# Minibinder substitutions against an Actinomycetes polyketide cyclase

The target is a polyketide cyclase from Actinomycetes.

Target sequence: MSEHSISASRVIDAPADAIFDVLTLPSRHKEIDGSGTVVSGDDQRIMQVGQVFVMNMNGEHMGGDYVMENTVSGYDENKLLAWKPKPQGAELEGWEWIWELEPQGPEATLVTETYSWEHASPASKKAVSFPLFEEHALEQSLERLASAVSYD

Starting binder sequence: MEKWTRLFLKTVEKYSPELGEEILREIERLIKQGKSEKEVVIEAFEAANDSPLLEKTPGKYSLMQILYEIYMYVASQ

In silico complex, binder last:
Amino acid sequence: MSEHSISASRVIDAPADAIFDVLTLPSRHKEIDGSGTVVSGDDQRIMQVGQVFVMNMNGEHMGGDYVMENTVSGYDENKLLAWKPKPQGAELEGWEWIWELEPQGPEATLVTETYSWEHASPASKKAVSFPLFEEHALEQSLERLASAVSYD
Amino acid sequence: MEKWTRLFLKTVEKYSPELGEEILREIERLIKQGKSEKEVVIEAFEAANDSPLLEKTPGKYSLMQILYEIYMYVASQ
């Protein structure tokens, strides 16, 4: 773990392509969301670095409905998906979600979820003195992902 | 009190009335100094992040996550 990231891992009883299919379809992200702010997401599959996908959100802290724009920063089919989140209208920052898949067998995949701020601006790093997430929250997302894939 | 400052304070108060009182005092001081809403929200975020009261606040990670969404939006305006 780098000093500017936090990760959790889980072996999910599914092939890598089944897991990747959930991760690359933003309309499925509500199924793995633990925050309670995700309402819906794009029904277009993520296919390449530089693609932007939209999540429709709702939160009292934002006064109701708001939109997150996510820019894909890493893509390697069935192995890697990463994106940089930002609220619509904000500047792109270096905060990043990273999902890594490693087959353990034909029906089992090691999945690692990382939240990284390694490339966040110096101002953002200074403004935040501890990780915004804890490992337990990432573990819960992995559990929800395992459930989401099992019901396919 | 302007919209984003009010939303910020309401969010803090939901998680901790005690931290909310501290942040309200900081917001009021900043407003009297003539700070813009952008400056007030940025400084309130830093005050919340640095407060000893945060360590005993239930749900502190969730709180700081959603406050950071406000911060990112306001800072870019």

Every structure here is predicted, and every binding outcome is inferred from those predictions rather than measured.

## 1. Leucine 7 to methionine, leucine 54 to lysine

With leucine 7 changed to methionine and leucine 54 to lysine, the binder's predicted hold on the target is weaker than that of the starting design, which remains the template for further substitutions. Binder Leu7, in helix 1, rests against target Gly63, while Leu54, in helix 4, meets target Phe130. The candidate has no reliable modelled pose. A charged lysine may suit the aromatic ring poorly, but either substitution could be responsible.

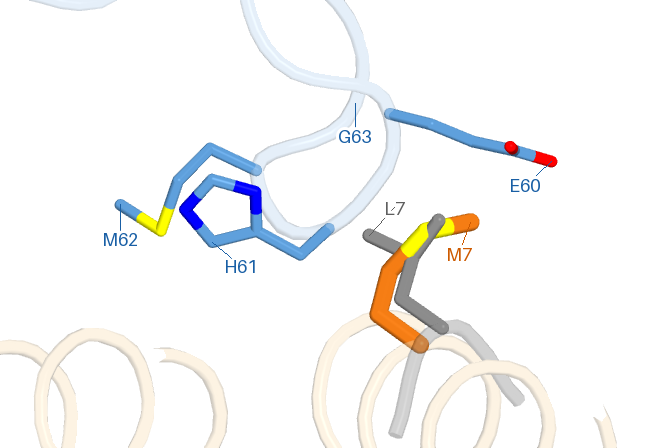
Leucine 7 to methionine near target Glu60, His61, Met62 and Gly63, with the old side chain gray, the new one orange and target residues blue. Dashes in these pictures mark polar contacts in a single prediction; the text goes by what most predictions agree on, which may be fewer bonds.

## 2. Leucine 7 to threonine

For leucine 7 to threonine alone, the computed binding verdict is unfavorable, and no convincing complex emerges. Target Gly63 has no side chain, so the binder must supply the reach for this contact. Threonine is shorter and more polar than leucine and probably covers that surface less well.

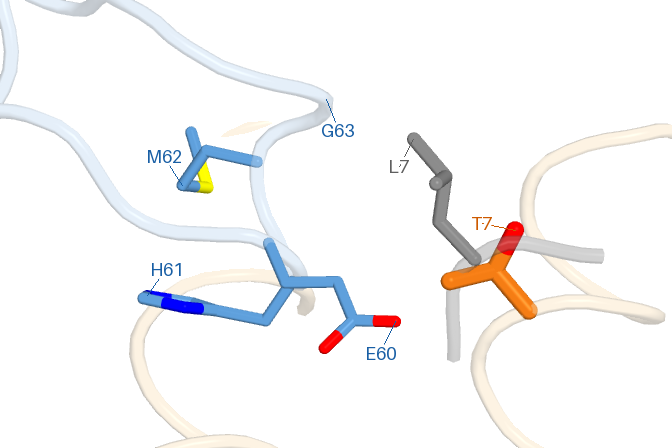
Leucine 7 to threonine beside target Glu60, His61, Met62 and Gly63.

## 3. Methionine 72 to glutamine

With methionine 72 changed to glutamine, the binder is predicted to rank alongside the template, which is kept. Both side chains extend from helix 5 to target Pro87. Their similar length and flexibility may explain why a polar amide can stand in for methionine here.

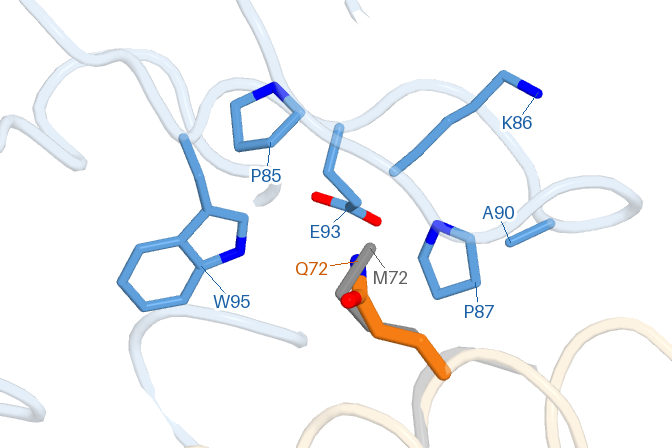
Methionine 72 to glutamine among target Pro85, Lys86, Pro87, Ala90, Glu93 and Trp95.

## 4. Leucine 54 to isoleucine, glutamate 69 to aspartate

Combining leucine 54 to isoleucine with glutamate 69 to aspartate gives a binder expected to underperform the template. Binder Glu69, in helix 5, hydrogen bonds to target His61 and Tyr66. Aspartate keeps the charge but may be too short to reach both, while isoleucine reshapes the side chain facing target Phe130. The candidate's placement is uncertain, and the effects cannot be separated.

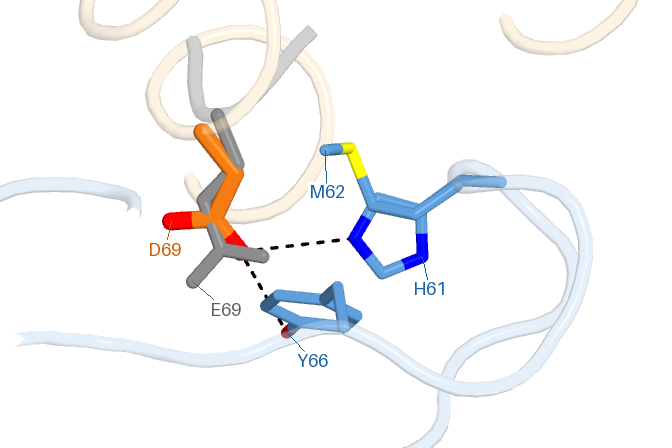
Glutamate 69 to aspartate near target His61, Met62 and Tyr66.

## 5. Tyrosine 68 to glutamate, isoleucine 70 to methionine

In the variant taking tyrosine 68 to glutamate and isoleucine 70 to methionine, the modelled hold is weaker. Both sit in helix 5. Binder Tyr68 nestles against target Trp95, Val128 and Leu132 and hydrogen bonds to Trp95, while Ile70 touches target His61. Putting a charge into the hydrophobic patch is a plausible cause, though position 70 may contribute and no trustworthy pose is available.

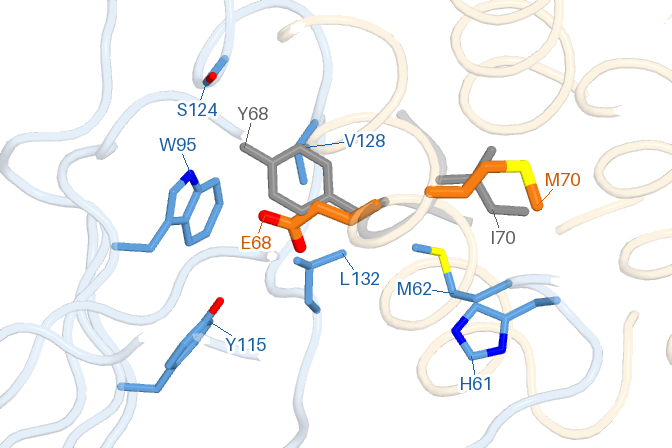
Tyrosine 68 to glutamate and isoleucine 70 to methionine, laid onto the earlier design's pose near target His61, Trp95, Val128 and Leu132.

## 6. Glutamine 65 to alanine

Looking at glutamine 65 to alanine, the predicted verdict is favorable, and this candidate becomes the template. The helix 5 position touches target Phe133 before and after, so the contacts do not explain the gain. Alanine's preference for helices may help, as may removing a polar group from beside the ring.

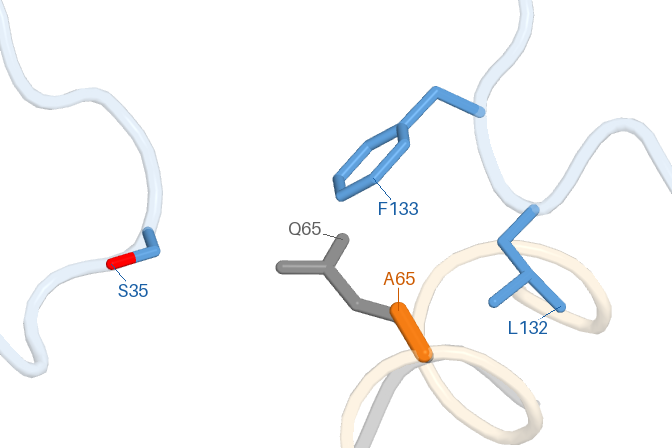
Glutamine 65 to alanine near target Ser35, Leu132 and Phe133.

## 7. Threonine 11 to isoleucine, methionine 72 to asparagine

With threonine 11 changed to isoleucine and methionine 72 to asparagine, the binder likely ranks far below the template. Binder Thr11, in helix 1, meets target His61, and Met72 now lies along target Lys86 and Pro87. The prediction cannot settle on a complex. Asparagine may lack the reach of the tolerated glutamine, or isoleucine may crowd the histidine.

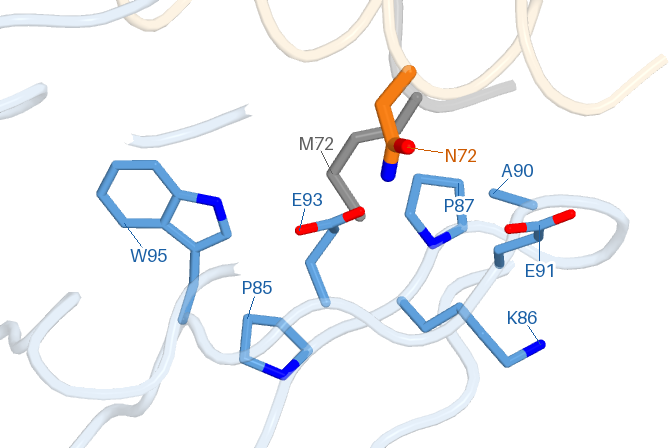
Methionine 72 to asparagine near target Lys86, Pro87, Glu93 and Trp95.

## 8. Tyrosine 61 to tryptophan, methionine 72 to tryptophan

A candidate taking both tyrosine 61 and methionine 72 to tryptophan is predicted to perform like the template and is not carried forward. At binder position 61, in helix 5, tyrosine touches target Leu132 and Glu134. Tryptophan trades Leu132 for Phe130 and Pro131 and hydrogen bonds to Glu134. Binder Trp72 keeps target Lys86 and Pro87, adds Pro85, Glu93 and Trp95, and bonds to the Glu91 backbone.

Elsewhere, binder Tyr73 gains target Met62, while binder Phe45 and Asn49 shift from target Val128 to Phe130, and Asn49 loses its bond to the Ser129 backbone. These losses may offset the added contacts.

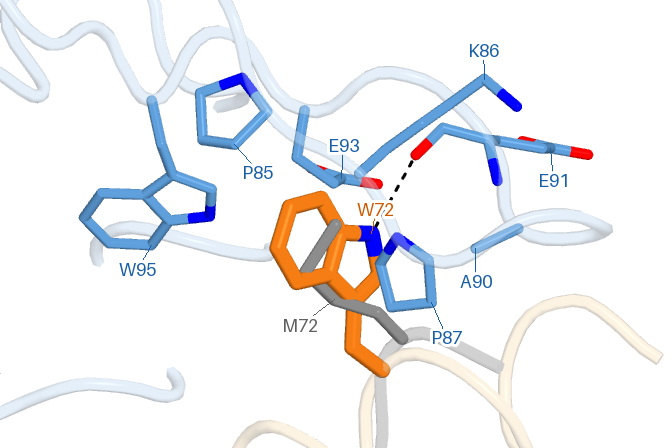
Methionine 72 to tryptophan among target Pro85, Lys86, Pro87, Glu91, Glu93 and Trp95.

## 9. Lysine 14 to leucine, methionine 72 to phenylalanine

When lysine 14 becomes leucine and methionine 72 becomes phenylalanine, the computed hold is weaker, with no dependable pose. Leucine cannot make the salt bridge from binder Lys14, in helix 1, to target Glu60. Since position 72 has accommodated tryptophan, that loss seems a likelier cause than bulk, although phenylalanine is not tested alone.

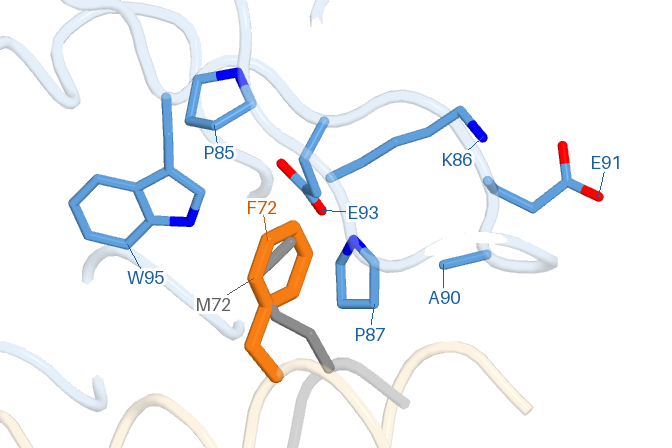
Methionine 72 to phenylalanine near target Lys86, Pro87, Glu93 and Trp95.

## 10. Phenylalanine 45 to leucine, asparagine 49 to glutamate

For phenylalanine 45 to leucine with asparagine 49 to glutamate, the predicted verdict is unfavorable. In binder helix 3, Phe45 leans on target Val128, and Asn49 hydrogen bonds to the backbone of target Ala127 and Ser129 and to the Ser129 side chain. Glutamate lacks the amide's hydrogen bond donor, and leucine offers less surface. Either could explain why the binder is not placed with any certainty.

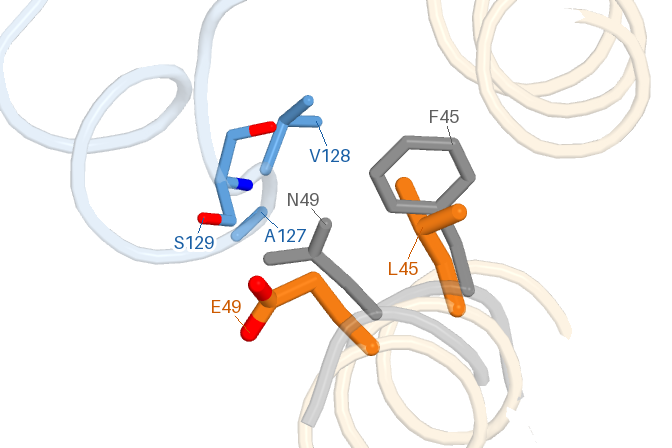
Asparagine 49 to glutamate and phenylalanine 45 to leucine beside target Ala127, Val128 and Ser129.

## 11. Asparagine 49 to histidine, alanine 65 to tryptophan

With asparagine 49 changed to histidine and alanine 65 to tryptophan, the binder is expected to rank below the template. Its binding geometry is unresolved. Histidine can donate and accept hydrogen bonds, but its ring may not reproduce asparagine's fit to target Ala127 and Ser129. Tryptophan may also be too large beside target Phe133.

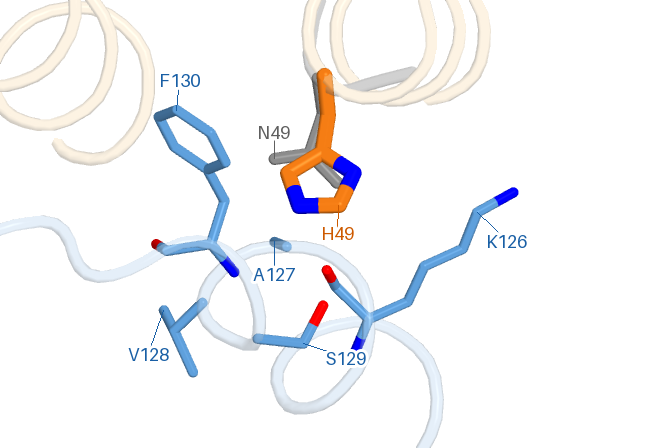
Asparagine 49 to histidine near target Lys126, Ala127, Val128, Ser129 and Phe130.

## 12. Methionine 64 to tryptophan, methionine 72 to glutamate

Pairing methionine 64 to tryptophan with methionine 72 to glutamate yields a binder predicted to underperform the template by a wide margin. Binder Met64, in helix 5, only grazes target Leu132 in the template, yet a large ring need not fit there. Glutamate at 72 could be repelled by nearby target Glu91 and Glu93. Without a credible pose, both explanations remain tentative.

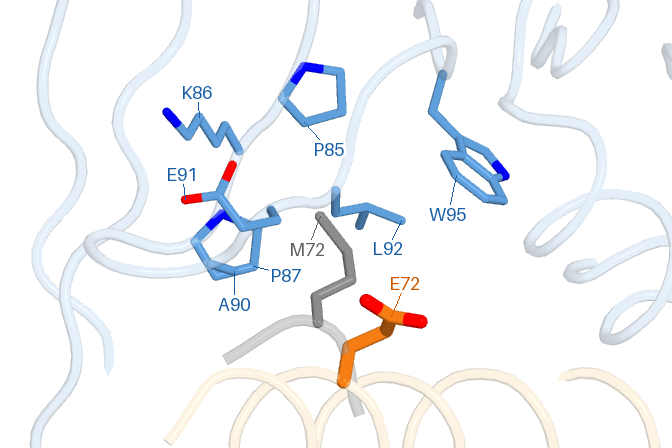
Methionine 72 to glutamate near target Lys86, Pro87, Glu91 and Trp95.

## 13. Tyrosine 73 to serine, serine 76 to asparagine

In the variant taking tyrosine 73 to serine and serine 76 to asparagine, the predicted hold is much weaker, and the pose is unreliable. Near the end of helix 5, binder Tyr73 brushes target Met62, Pro87, Gln88 and Ala90. Binder Ser76 sits against target Ala90 and hydrogen bonds to the Glu91 backbone. The pair may remove useful cover while crowding a close approach to this loop.

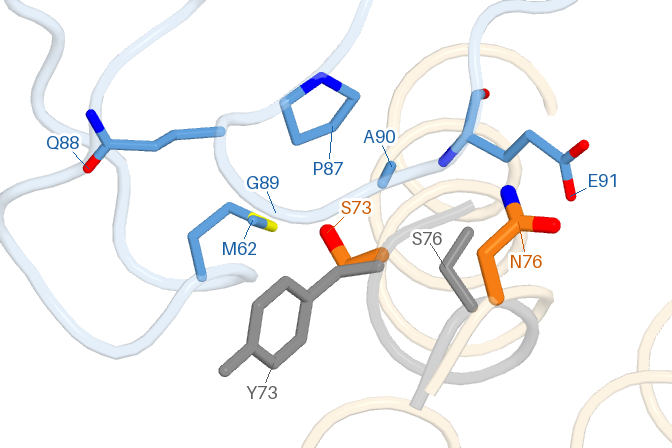
Serine 76 to asparagine and tyrosine 73 to serine near target Met62, Pro87, Gln88, Ala90 and Glu91.

## 14. Tyrosine 71 to histidine

Looking at tyrosine 71 to histidine, the computed verdict is strongly unfavorable, and no well-defined complex forms in the model. Binder Tyr71, in helix 5, makes only glancing contact with target Ala127, which hardly explains so large a loss. The tyrosine may instead support the binder's own fold.

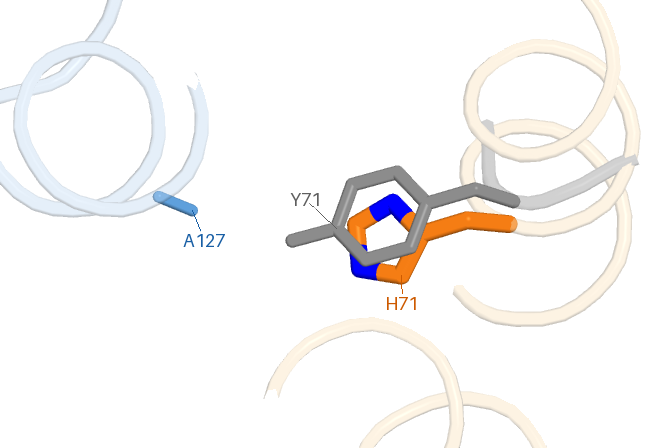
Tyrosine 71 to histidine beside target Ala127.

## 15. Glutamate 46 to aspartate, glutamate 69 to valine

With glutamate 46 changed to aspartate and glutamate 69 to valine, the binder likely ranks below the template. Binder Glu46, in helix 3, just skims target Ala127. Valine cannot replace the hydrogen bonds from binder Glu69 to target His61 and Tyr66, making it the more obvious suspect, though the pairing and the uncertain pose leave this open.

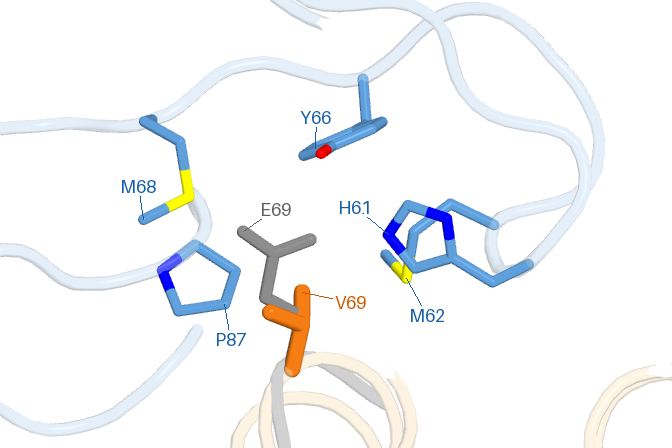
Glutamate 69 to valine near target His61, Met62, Tyr66, Met68 and Pro87.

## 16. Leucine 7 to alanine, isoleucine 66 to valine

The candidate with leucine 7 to alanine and isoleucine 66 to valine is predicted to fall far short of the template. Binder Leu7 covers target Gly63, and Ile66, in helix 5, meets target His61. Shortening both probably leaves this stretch of the target poorly covered, although the model offers no firm pose to confirm it.

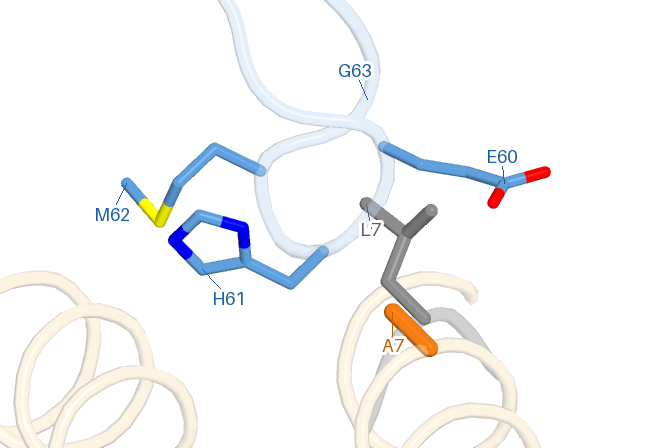
Leucine 7 to alanine near target Glu60, His61, Met62 and Gly63.

## 17. Alanine 65 to glutamine, tyrosine 68 to phenylalanine

With alanine 65 returned to glutamine and tyrosine 68 changed to phenylalanine, the predicted hold is stronger, and this candidate becomes the template. Binder Phe68 gives up the hydrogen bond to target Trp95 but stays against Trp95, Val128 and Leu132. Binder Gln65 keeps target Phe133 and now also touches Leu132 and bonds to its backbone. Target Phe130 gains a backbone hydrogen bond from binder Asn49 and a contact from binder Lys60, while binder Tyr61 leaves target Leu132.

This sequence differs from the start only at position 68, so the improvement over the start traces to phenylalanine. The hydrophobic patch seems to prefer a ring without a hydroxyl.

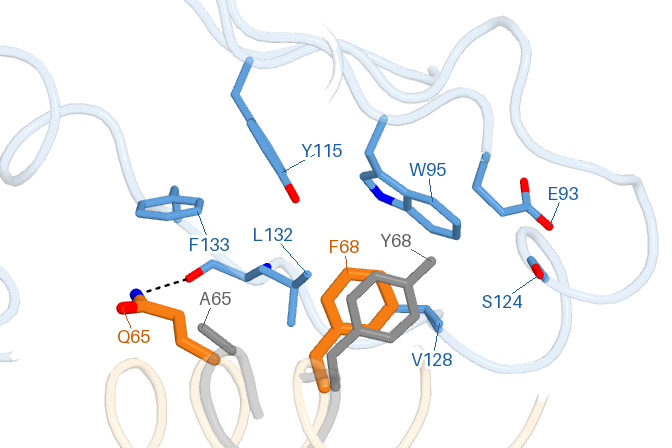
Tyrosine 68 to phenylalanine and alanine 65 to glutamine near target Trp95, Val128, Leu132 and Phe133.

## 18. Tyrosine 61 to histidine, isoleucine 66 to methionine

Combining tyrosine 61 to histidine with isoleucine 66 to methionine gives a binder predicted to outperform the template greatly, and it becomes the new template. Binder Tyr61 lies against target Phe130, Pro131 and Glu134. Histidine retains Phe130 and Glu134, reaches Leu132 and hydrogen bonds to the Pro131 backbone. Binder Met66, like isoleucine, touches the target's own His61.

The smaller polar ring may fit its loop better, and flexible methionine may settle more easily against the target histidine, but neither is tested alone. The gain comes despite a few losses, including the bond from binder Asn49 to the target Phe130 backbone.

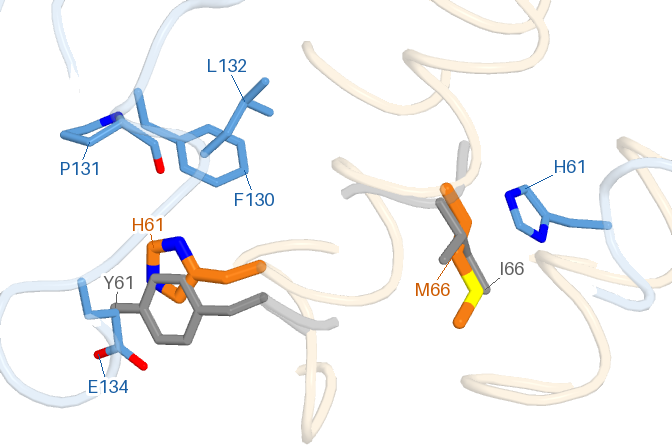
Tyrosine 61 to histidine and isoleucine 66 to methionine near target His61, Phe130, Pro131, Leu132 and Glu134.

## 19. Leucine 7 to glutamine

For leucine 7 to glutamine, the predicted verdict is unfavorable, and the template is retained. Binder Gln7 leaves target Gly63 and hydrogen bonds to the backbone of Glu60 and His61, while binder Lys10 gains a salt bridge to target Glu60. These exposed polar interactions compete with water and apparently do not make up for leucine's nonpolar contact.

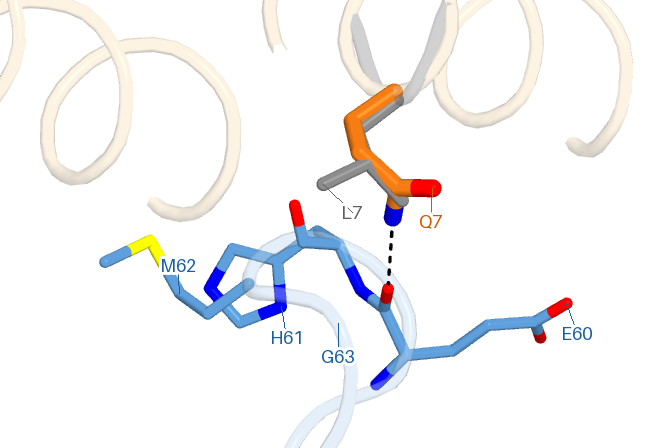
Leucine 7 to glutamine near target Glu60, His61, Met62 and Gly63.

## What the predictions favor

The best design is candidate 18, which carries tyrosine 61 to histidine, isoleucine 66 to methionine and tyrosine 68 to phenylalanine. It is predicted to bind far better than the start, with a confidently modelled interface.

Final binder sequence: MEKWTRLFLKTVEKYSPELGEEILREIERLIKQGKSEKEVVIEAFEAANDSPLLEKTPGKHSLMQMLFEIYMYVASQ

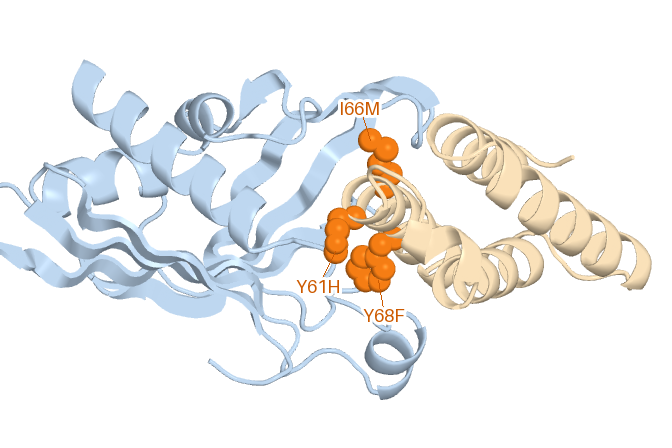
The final complex, with the target pale blue, the binder pale orange and side chains that differ from the start as orange spheres.

Binder helix 5 carries most of the interface. The predictions favor phenylalanine at 68 against target Trp95, Val128 and Leu132, and the pairing of histidine at 61, beside the target's Phe130 to Glu134 loop, with methionine at 66, beside target His61. Position 65 works with alanine or glutamine. Position 72 accepts methionine or glutamine, and tryptophan in the one pairing tried.

They also favor keeping binder Leu7 over target Gly63, and Tyr71 despite its slight contact. The polar anchors worth preserving are binder Lys14 to target Glu60, Asn49 to target Ala127 and Ser129, Glu69 to target His61 and Tyr66, and Ser76 to the target Glu91 backbone, though the evidence for each comes from paired substitutions. The same caveat applies to keeping binder Phe45 and Leu54 against target Val128 and Phe130.

The modelled results argue against charges facing the hydrophobic patches, shorter or polar residues at position 7, and reshaping the polar anchors. Extra contacts alone do not ensure better predicted binding.